Researcher: The target is phosphoserine phosphatase from Ignisphaera: MRLLVVFDIDGTLTPIKSSWNFIHTVLSTKLRSEHYKSLFFNKELSYDEWVYLDLSLWKGLSYETFKKILYAIPWRRGIERLTKLVNNYRDVAKFIAITGGFSVLCERVMKELGFEWCIGTEIELDENNKLTGCARRYVGFRGKASTLQEYIEESHEKYLAIVSVGDDVNDVELFQQSDVSIAFCCEDSVGRYASIHVRSCNISKLVEVLESILKRLIMMRLTAL

The starting minibinder is: MLDLDDLDPETREEVEVPTIGYVAFLLRKAKKNNPELYEEMAKLAEKGSPEFKEALAIVEAEQ

Folding the sequences together gives this model.
């Protein structure tokens, strides 16, 4: 029975707080996207309508350019320590990610960091490999908790405990579904809701804290036997 | 969970255990595993500091 460790991506593994906003900035669509955001929070758009309108701004963009933009997002300092932790603890901990960002970032965390599963926004492509302006699947507004619950049910695996790591208000729902939660490199308005708040933005510091937690959770199981 | 004395001194200076988050963690654990203890802890939290009251409100709003 393994531990489950759930990471956010944007703002947690990367210094970019919103991969959506990063793309809007690169493509000069930010003024329109801010207008749609205001309509959503004024209750004039549903979340599904907001996703549609934002993606429609990128209709016709080649997938190669879309990937190039998202691959330009750097990992945070110290990421190599997380990759080592993931590899060293693979037999006792499953590392997954849930992001409001894009499935291209899921490719990166799985291939580059060794995570076993990830979900994010899956864009729709036409036969010429261009964005249609639609998404095939995405994590809904405040949908990280329900996404985690579905993953656990579908995995047919029981987990010893759930540990979550995030940096934003959208991660608080994961904290509340976790046995232990870590707020990383974020303001007290988010950090106050986590079991542990790591103020550093260096992943090496996060890894030290996370490894200490994993060791204690594993030891508590062994001692109880 | 976490013993701050296990951490490198530099790391320890950048790590906190927030009162609201920690109390909520304890309340969730009790609610799941020991309902009688939870009821006692909830009564104490209700009469406690603003942070304890907020942690209780969070846990009671959860499904």
């Amino acid at each position: 029975m393994r531990l489950l460790v759930v990471f956010d991506i944007d703002g947690t593994l990367t210094p970019i707080k919103s991969s959506w906003n990063f793309i809007h900035t690169v493509l000069s669509t930010k003024l329109r996207s801010e207008h749609y955001k205001s309509l959503f929070f004024n209750k004039e758009l549903s979340y599904d309508e907001w996703v549609y309108l934002d993606l429609s701004l990128w209709k016709g963009l080649s997938y190669e350019t879309f990937k190039k933009i998202l691959y330009a997002i750097p990992w945070r300092r110290g990421i190599e320590r997380l990759t080592k932790l993931v590899n060293n603890y693979r037999d006792v901990a499953k590392f997954i990610a849930i992001t409001g960002g894009f499935s291209v970032l899921c490719e990166r965390v799985m291939k580059e960091l060794g995570f076993e599963w990830c979900i994010g926004t899956e864009i729709e492509l036409d036969e010429n490999n261009k964005l249609t302006g639609c998404a095939r699947r995405y994590v809904g507004f405040r949908g990280k908790a329900s996404t985690l619950q579905e993953y656990i049910e579908e995995s047919h695996e029981k987990y010893l405990a759930i540990v979550s790591v995030g940096d934003d208000v959208n991660d608080v729902e994961l904290f509340q579904q976790s046995d232990v939660s870590i707020a990383f490199c974020c303001e007290d308005s988010v950090g106050r809701y986590a079991s542990i708040h790591v103020r550093s933005c260096n992943i090496s510091k996060l890894v030290e804290v996370l490894e200490s937690i994993l060791k204690r959770l594993i030891m508590m199981r062994l001692t109880a036997l | 969970m976490l013993d701050l004395d296990d951490l490198d001194p530099e790391t320890r200076e950048e790590v906190e255990v927030p009162t609201i988050g920690y109390v909520a963690f304890l309340l969730r654990k009790a609610k799941k595993n020991n309902p009688e203890l939870y009821e006692e802890m909830a009564k104490l939290a209700e009469k406690g500091s603003p942070e304890f009251k907020e942690a209780l409100a969070i846990v009671e709003a959860e499904q």

Modeller: All structures and effects on binding here are computed, not measured.

Researcher: What does D3Q do in the binder?

Modeller: D3 sits in a loop and only grazes the target's R216. The modelled interface is essentially unchanged, so the starting design remains the baseline. Q3 finds no lasting partner, which suggests that this charge contributes little here.

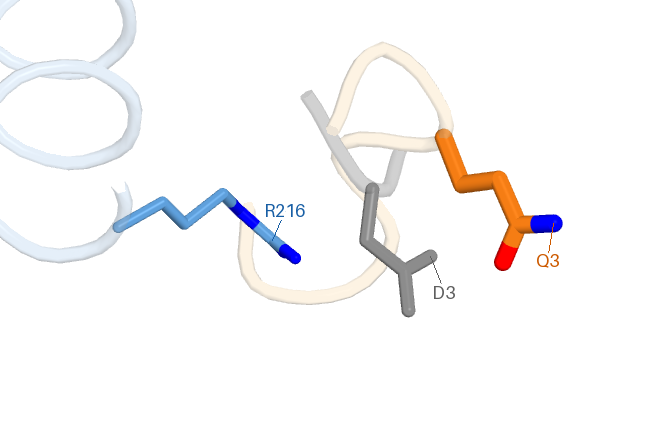
D3Q beside target R216, with the old side chain gray, the new one orange and target residues blue. The close-ups each come from a single predicted structure, whose polar contacts are dashed; the description keeps to bonds found in a majority of the models.

Researcher: How about M1I+V15M?

Modeller: Both are loop positions. M1 rests against target V180 and S195, while V15 lightly brushes target I196, H197, V198 and V209. The modelled interface deteriorates sharply, and the pair is dropped. The variant cannot be placed reliably, so contacts offer no explanation, and neither swap can be singled out.

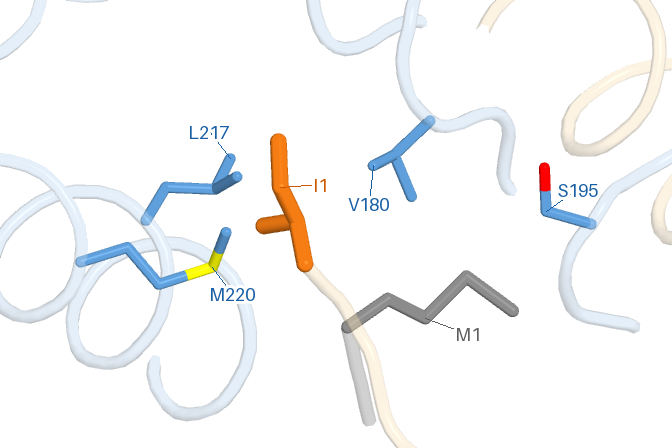
M1I overlaid on the baseline pose, with target V180, S195, L217 and M220.

Researcher: What happens with E14K?

Modeller: E14, in the first helix, forms a salt bridge with target K205, a hydrogen bond with target S200 and a backbone hydrogen bond with target R199. Reversing its charge makes the modelled interface deteriorate severely, so E14 stays. No dependable pose emerges, but repulsion between the new lysine and K205 is a plausible cause.

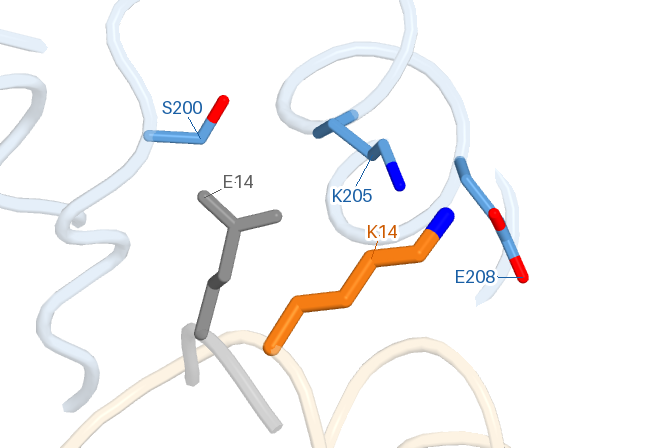
E14K overlaid on the baseline pose, with target S200, K205 and E208.

Researcher: And T11I, in the same helix?

Modeller: T11 lies against target K205 and E208 and hydrogen bonds to the latter. The modelled interface deteriorates greatly, and the swap is discarded. The binder's position becomes uncertain. Isoleucine is branched like threonine but larger and without a hydroxyl, so it probably suits this charged spot poorly.

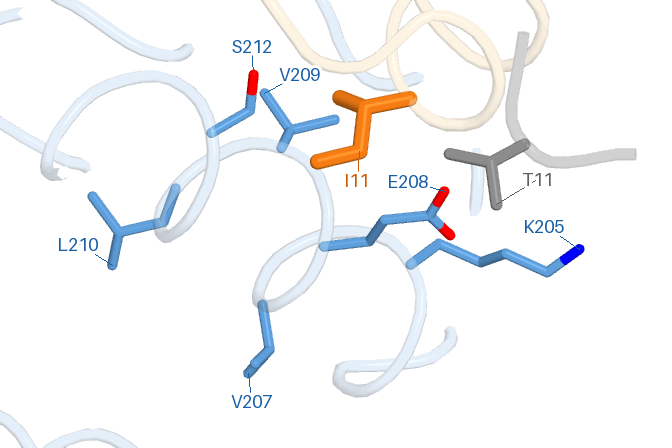
T11I overlaid on the baseline pose, with nearby target residues including K205, E208 and V209.

Researcher: What does E14Q give?

Modeller: This removes the charge that pairs with target K205. The modelled interface holds steady, and the baseline stands. Q14 loses the salt bridge but keeps the backbone bond to target R199 and hydrogen bonds to target S200. The bridge therefore looks dispensable, and lysine's problem is more likely its positive charge.

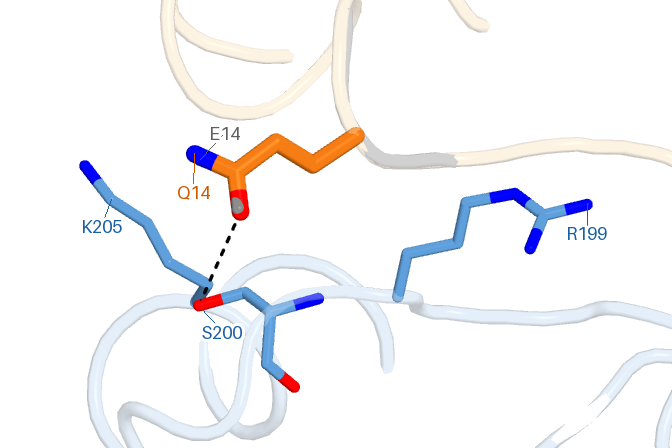
E14Q with target R199, S200 and K205.

Researcher: How does I20M+E54Y fare?

Modeller: I20, in the second helix, leans on target R192 and Y193. E54, in the fourth, forms a salt bridge with that arginine and a hydrogen bond with that tyrosine. With both replaced, the modelled interface deteriorates, so neither swap is kept. There is no trustworthy pose to inspect. Losing the charge pair may matter, but so may the altered shape at position 20.

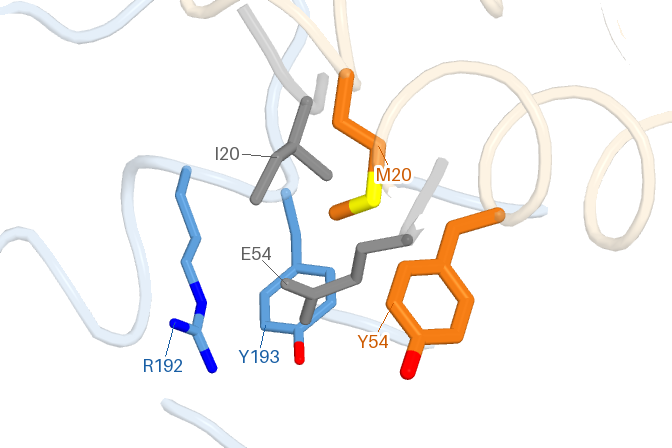
I20M+E54Y with target R192 and Y193.

Researcher: What comes of D8S+E14D?

Modeller: Loop residue D8 makes a backbone hydrogen bond to target E208, which puts two negative charges close together. E14 still engages target R199, S200 and K205. The modelled interface improves, and this becomes the baseline. S8 keeps the backbone bond and adds another hydrogen bond to E208, while the shorter D14 retains its backbone bond and salt bridge. Binder D3 and D6 also gain contacts with target R216 and S212, respectively. Relief of repulsion is a reasonable explanation, though this step does not separate the two swaps.

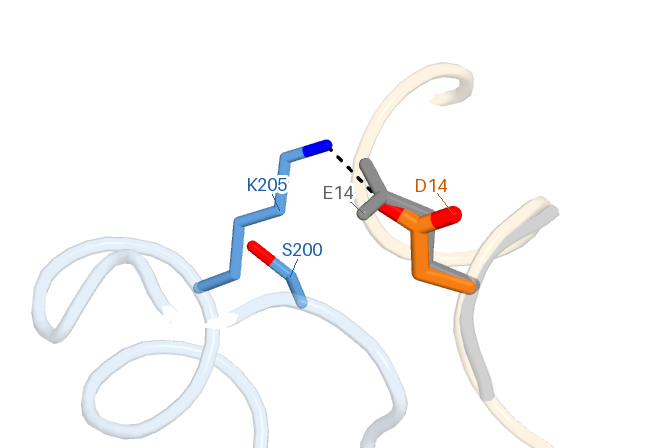
E14D with target S200 and K205.

Researcher: What about T11S+Y22V on that baseline?

Modeller: T11 contacts target K205 and E208, whereas Y22, in the second helix, only skims target A194 and S195. Here the modelled interface deteriorates heavily, and the pair is set aside. No reliable placement results. Serine preserves the hydroxyl, so threonine's methyl group may matter too, but the loss of the tyrosine could also be responsible.

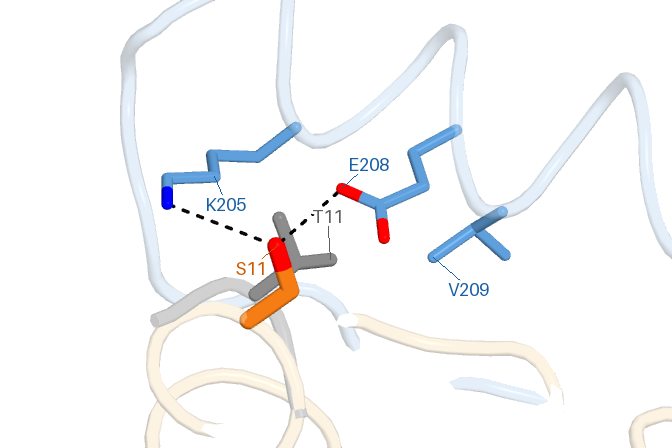
T11S with target K205, E208 and V209.

Researcher: What is the effect of F25A?

Modeller: F25, in the second helix, presses against target D179 and V180. Trimming it improves the modelled interface, and A25 joins the baseline. The alanine makes only faint contact with target D179 and S195. Elsewhere, binder R28 gains a hydrogen bond to the backbone of target Q176, while binder M1 loses contact with target S195 and I196. Removing a bulky ring beside an acidic residue may let the helix settle more comfortably.

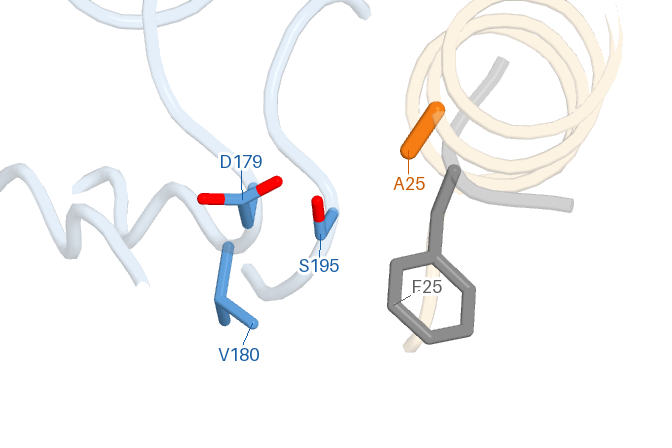
F25A with target D179, V180 and S195.

Researcher: And P35L?

Modeller: P35 belongs to the third helix and has no persistent contact with the target. The modelled interface is much the same, so the proline stays. Leucine makes no steady contact either, probably because the position is too distant.

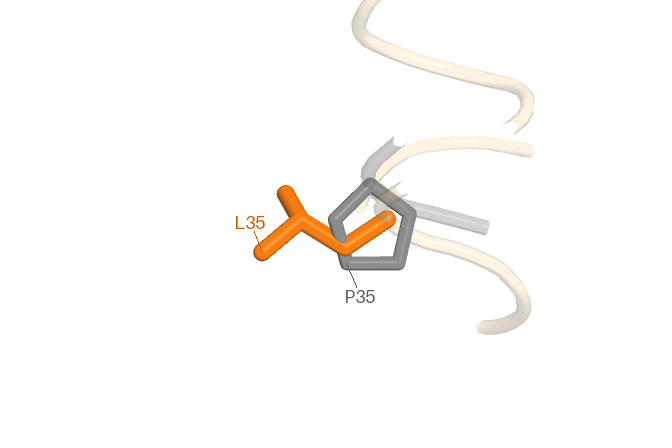
P35L, with no target residue near enough to draw.

Researcher: Where does D6N+E54N lead?

Modeller: Loop residue D6 hydrogen bonds to target S212 and forms a salt bridge with target R216, while E54 pairs with target R192. The modelled interface deteriorates, leaving the baseline as it is. Neither asparagine maintains contact with the target. Neutral amides seem unable to replace both acids opposite these arginines, although the cost of each loss is unknown.

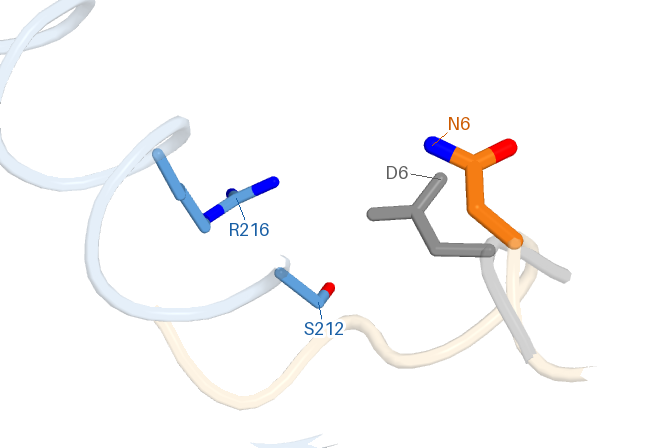
D6N with target S212 and R216.

Researcher: How does D3N+D14S compare?

Modeller: In this baseline, D3 forms a salt bridge with target R216, and D14 forms one with target K205. There is no appreciable change in the modelled interface, and the swaps are not adopted. Both bridges disappear. N3 merely brushes target S212 and R216, but S14 preserves the backbone bond to target R199 and still lies against target S200. As with E14Q, position 14 appears to manage without a negative charge.

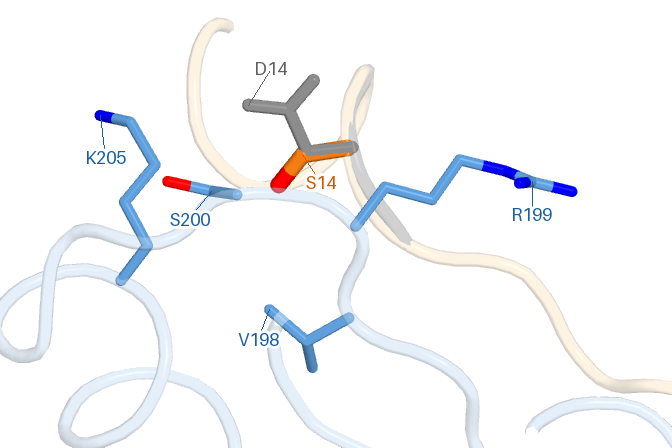
D14S with target V198, R199, S200 and K205.

Researcher: What does I20V change?

Modeller: I20 now rests on target Y193. The modelled interface stays level, and isoleucine is retained. Valine reaches the same ring, so a branched hydrophobic side chain one carbon smaller seems sufficient.

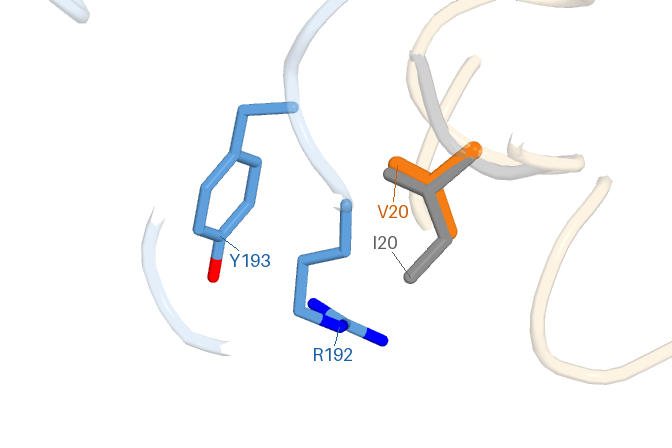
I20V with target R192 and Y193.

Researcher: What about D6P+V15R?

Modeller: D6 engages target S212 and R216, and V15 sits lightly against target I196, H197, V198 and V209. This step makes the modelled interface deteriorate drastically, and it is not carried forward. The pose is too uncertain to read. Proline removes the acid and restricts the loop, while arginine brings bulk and charge to a largely hydrophobic patch. Either could account for the result.

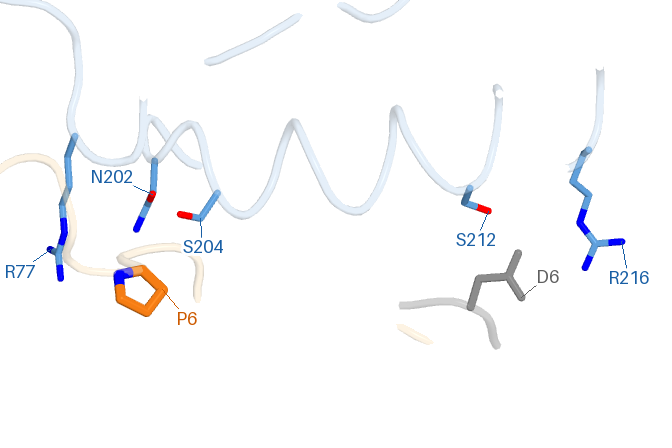
D6P overlaid on the baseline pose, with target residues including S212 and R216.

Researcher: How does V17I+L26Q turn out?

Modeller: Loop residue V17 just reaches target S195, and L26, in the second helix, has no stable target contact. The modelled interface improves, so both swaps enter the baseline. I17 lightly touches target S195 and I196, while Q26 has no steady partner on the target. Such small contact differences do not explain the gain or show which swap produces it.

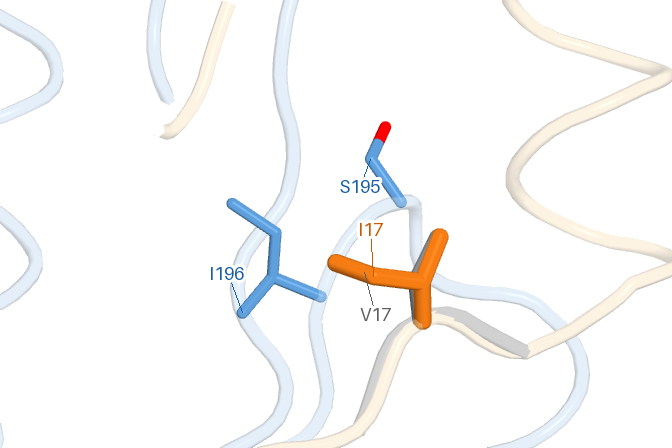
V17I with target S195 and I196.

Researcher: And E16F?

Modeller: E16, in a loop, makes a backbone hydrogen bond with target H197 and a salt bridge with target R199, but also sits near the negative charge of target D188. The modelled interface neither improves nor deteriorates noticeably, so E16 remains. F16 keeps the backbone bond and lies against R199. That contact and reduced repulsion may offset the lost bridge.

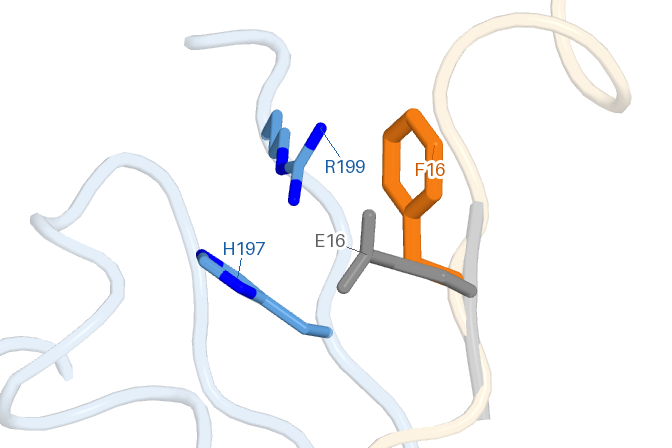
E16F with target H197 and R199.

Researcher: Which design comes out best overall?

Modeller: The one carrying D8S+E14D+V17I+F25A+L26Q. Its modelled interface improves greatly over the start and is predicted with confidence. Its sequence is: MLDLDDLSPETREDVEIPTIGYVAAQLRKAKKNNPELYEEMAKLAEKGSPEFKEALAIVEAEQ

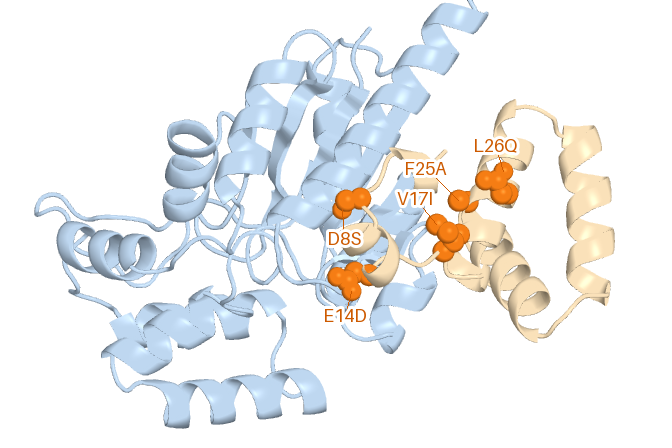
The whole final complex, with the target pale blue, the binder pale orange and side chains that differ from the start as orange spheres.

Researcher: What does this target want from a binder?

Modeller: The predictions favor backbone hydrogen bonds from binder positions 14, 16 and 21 to target R199, H197 and R192, respectively. Nonpolar side chains surround them: binder L2 and P18 on target I196, L2 and L7 on target V209, and I20 and I58 on target Y193. Most of those are never varied, so their role is inferred from the structure. Position 20 accepts valine, and position 16 accepts phenylalanine.

Opposite target E208, the favored design has small hydroxyl side chains, serine at 8 and threonine at 11. It keeps acids at 6 and 54, facing target R216 and R192, whereas positions 3 and 14 tolerate neutral polar residues. Alanine is preferred to phenylalanine at 25, and I17 and Q26 are favored as a pair.

The clearest things to avoid are a positive charge at 14, beside target K205, and isoleucine in place of T11. The predictions also argue against neutralizing 6 and 54 together. Both variants with a longer side chain at 15 fare much worse, so valine is the cautious choice there, although each carries a second swap that could be responsible.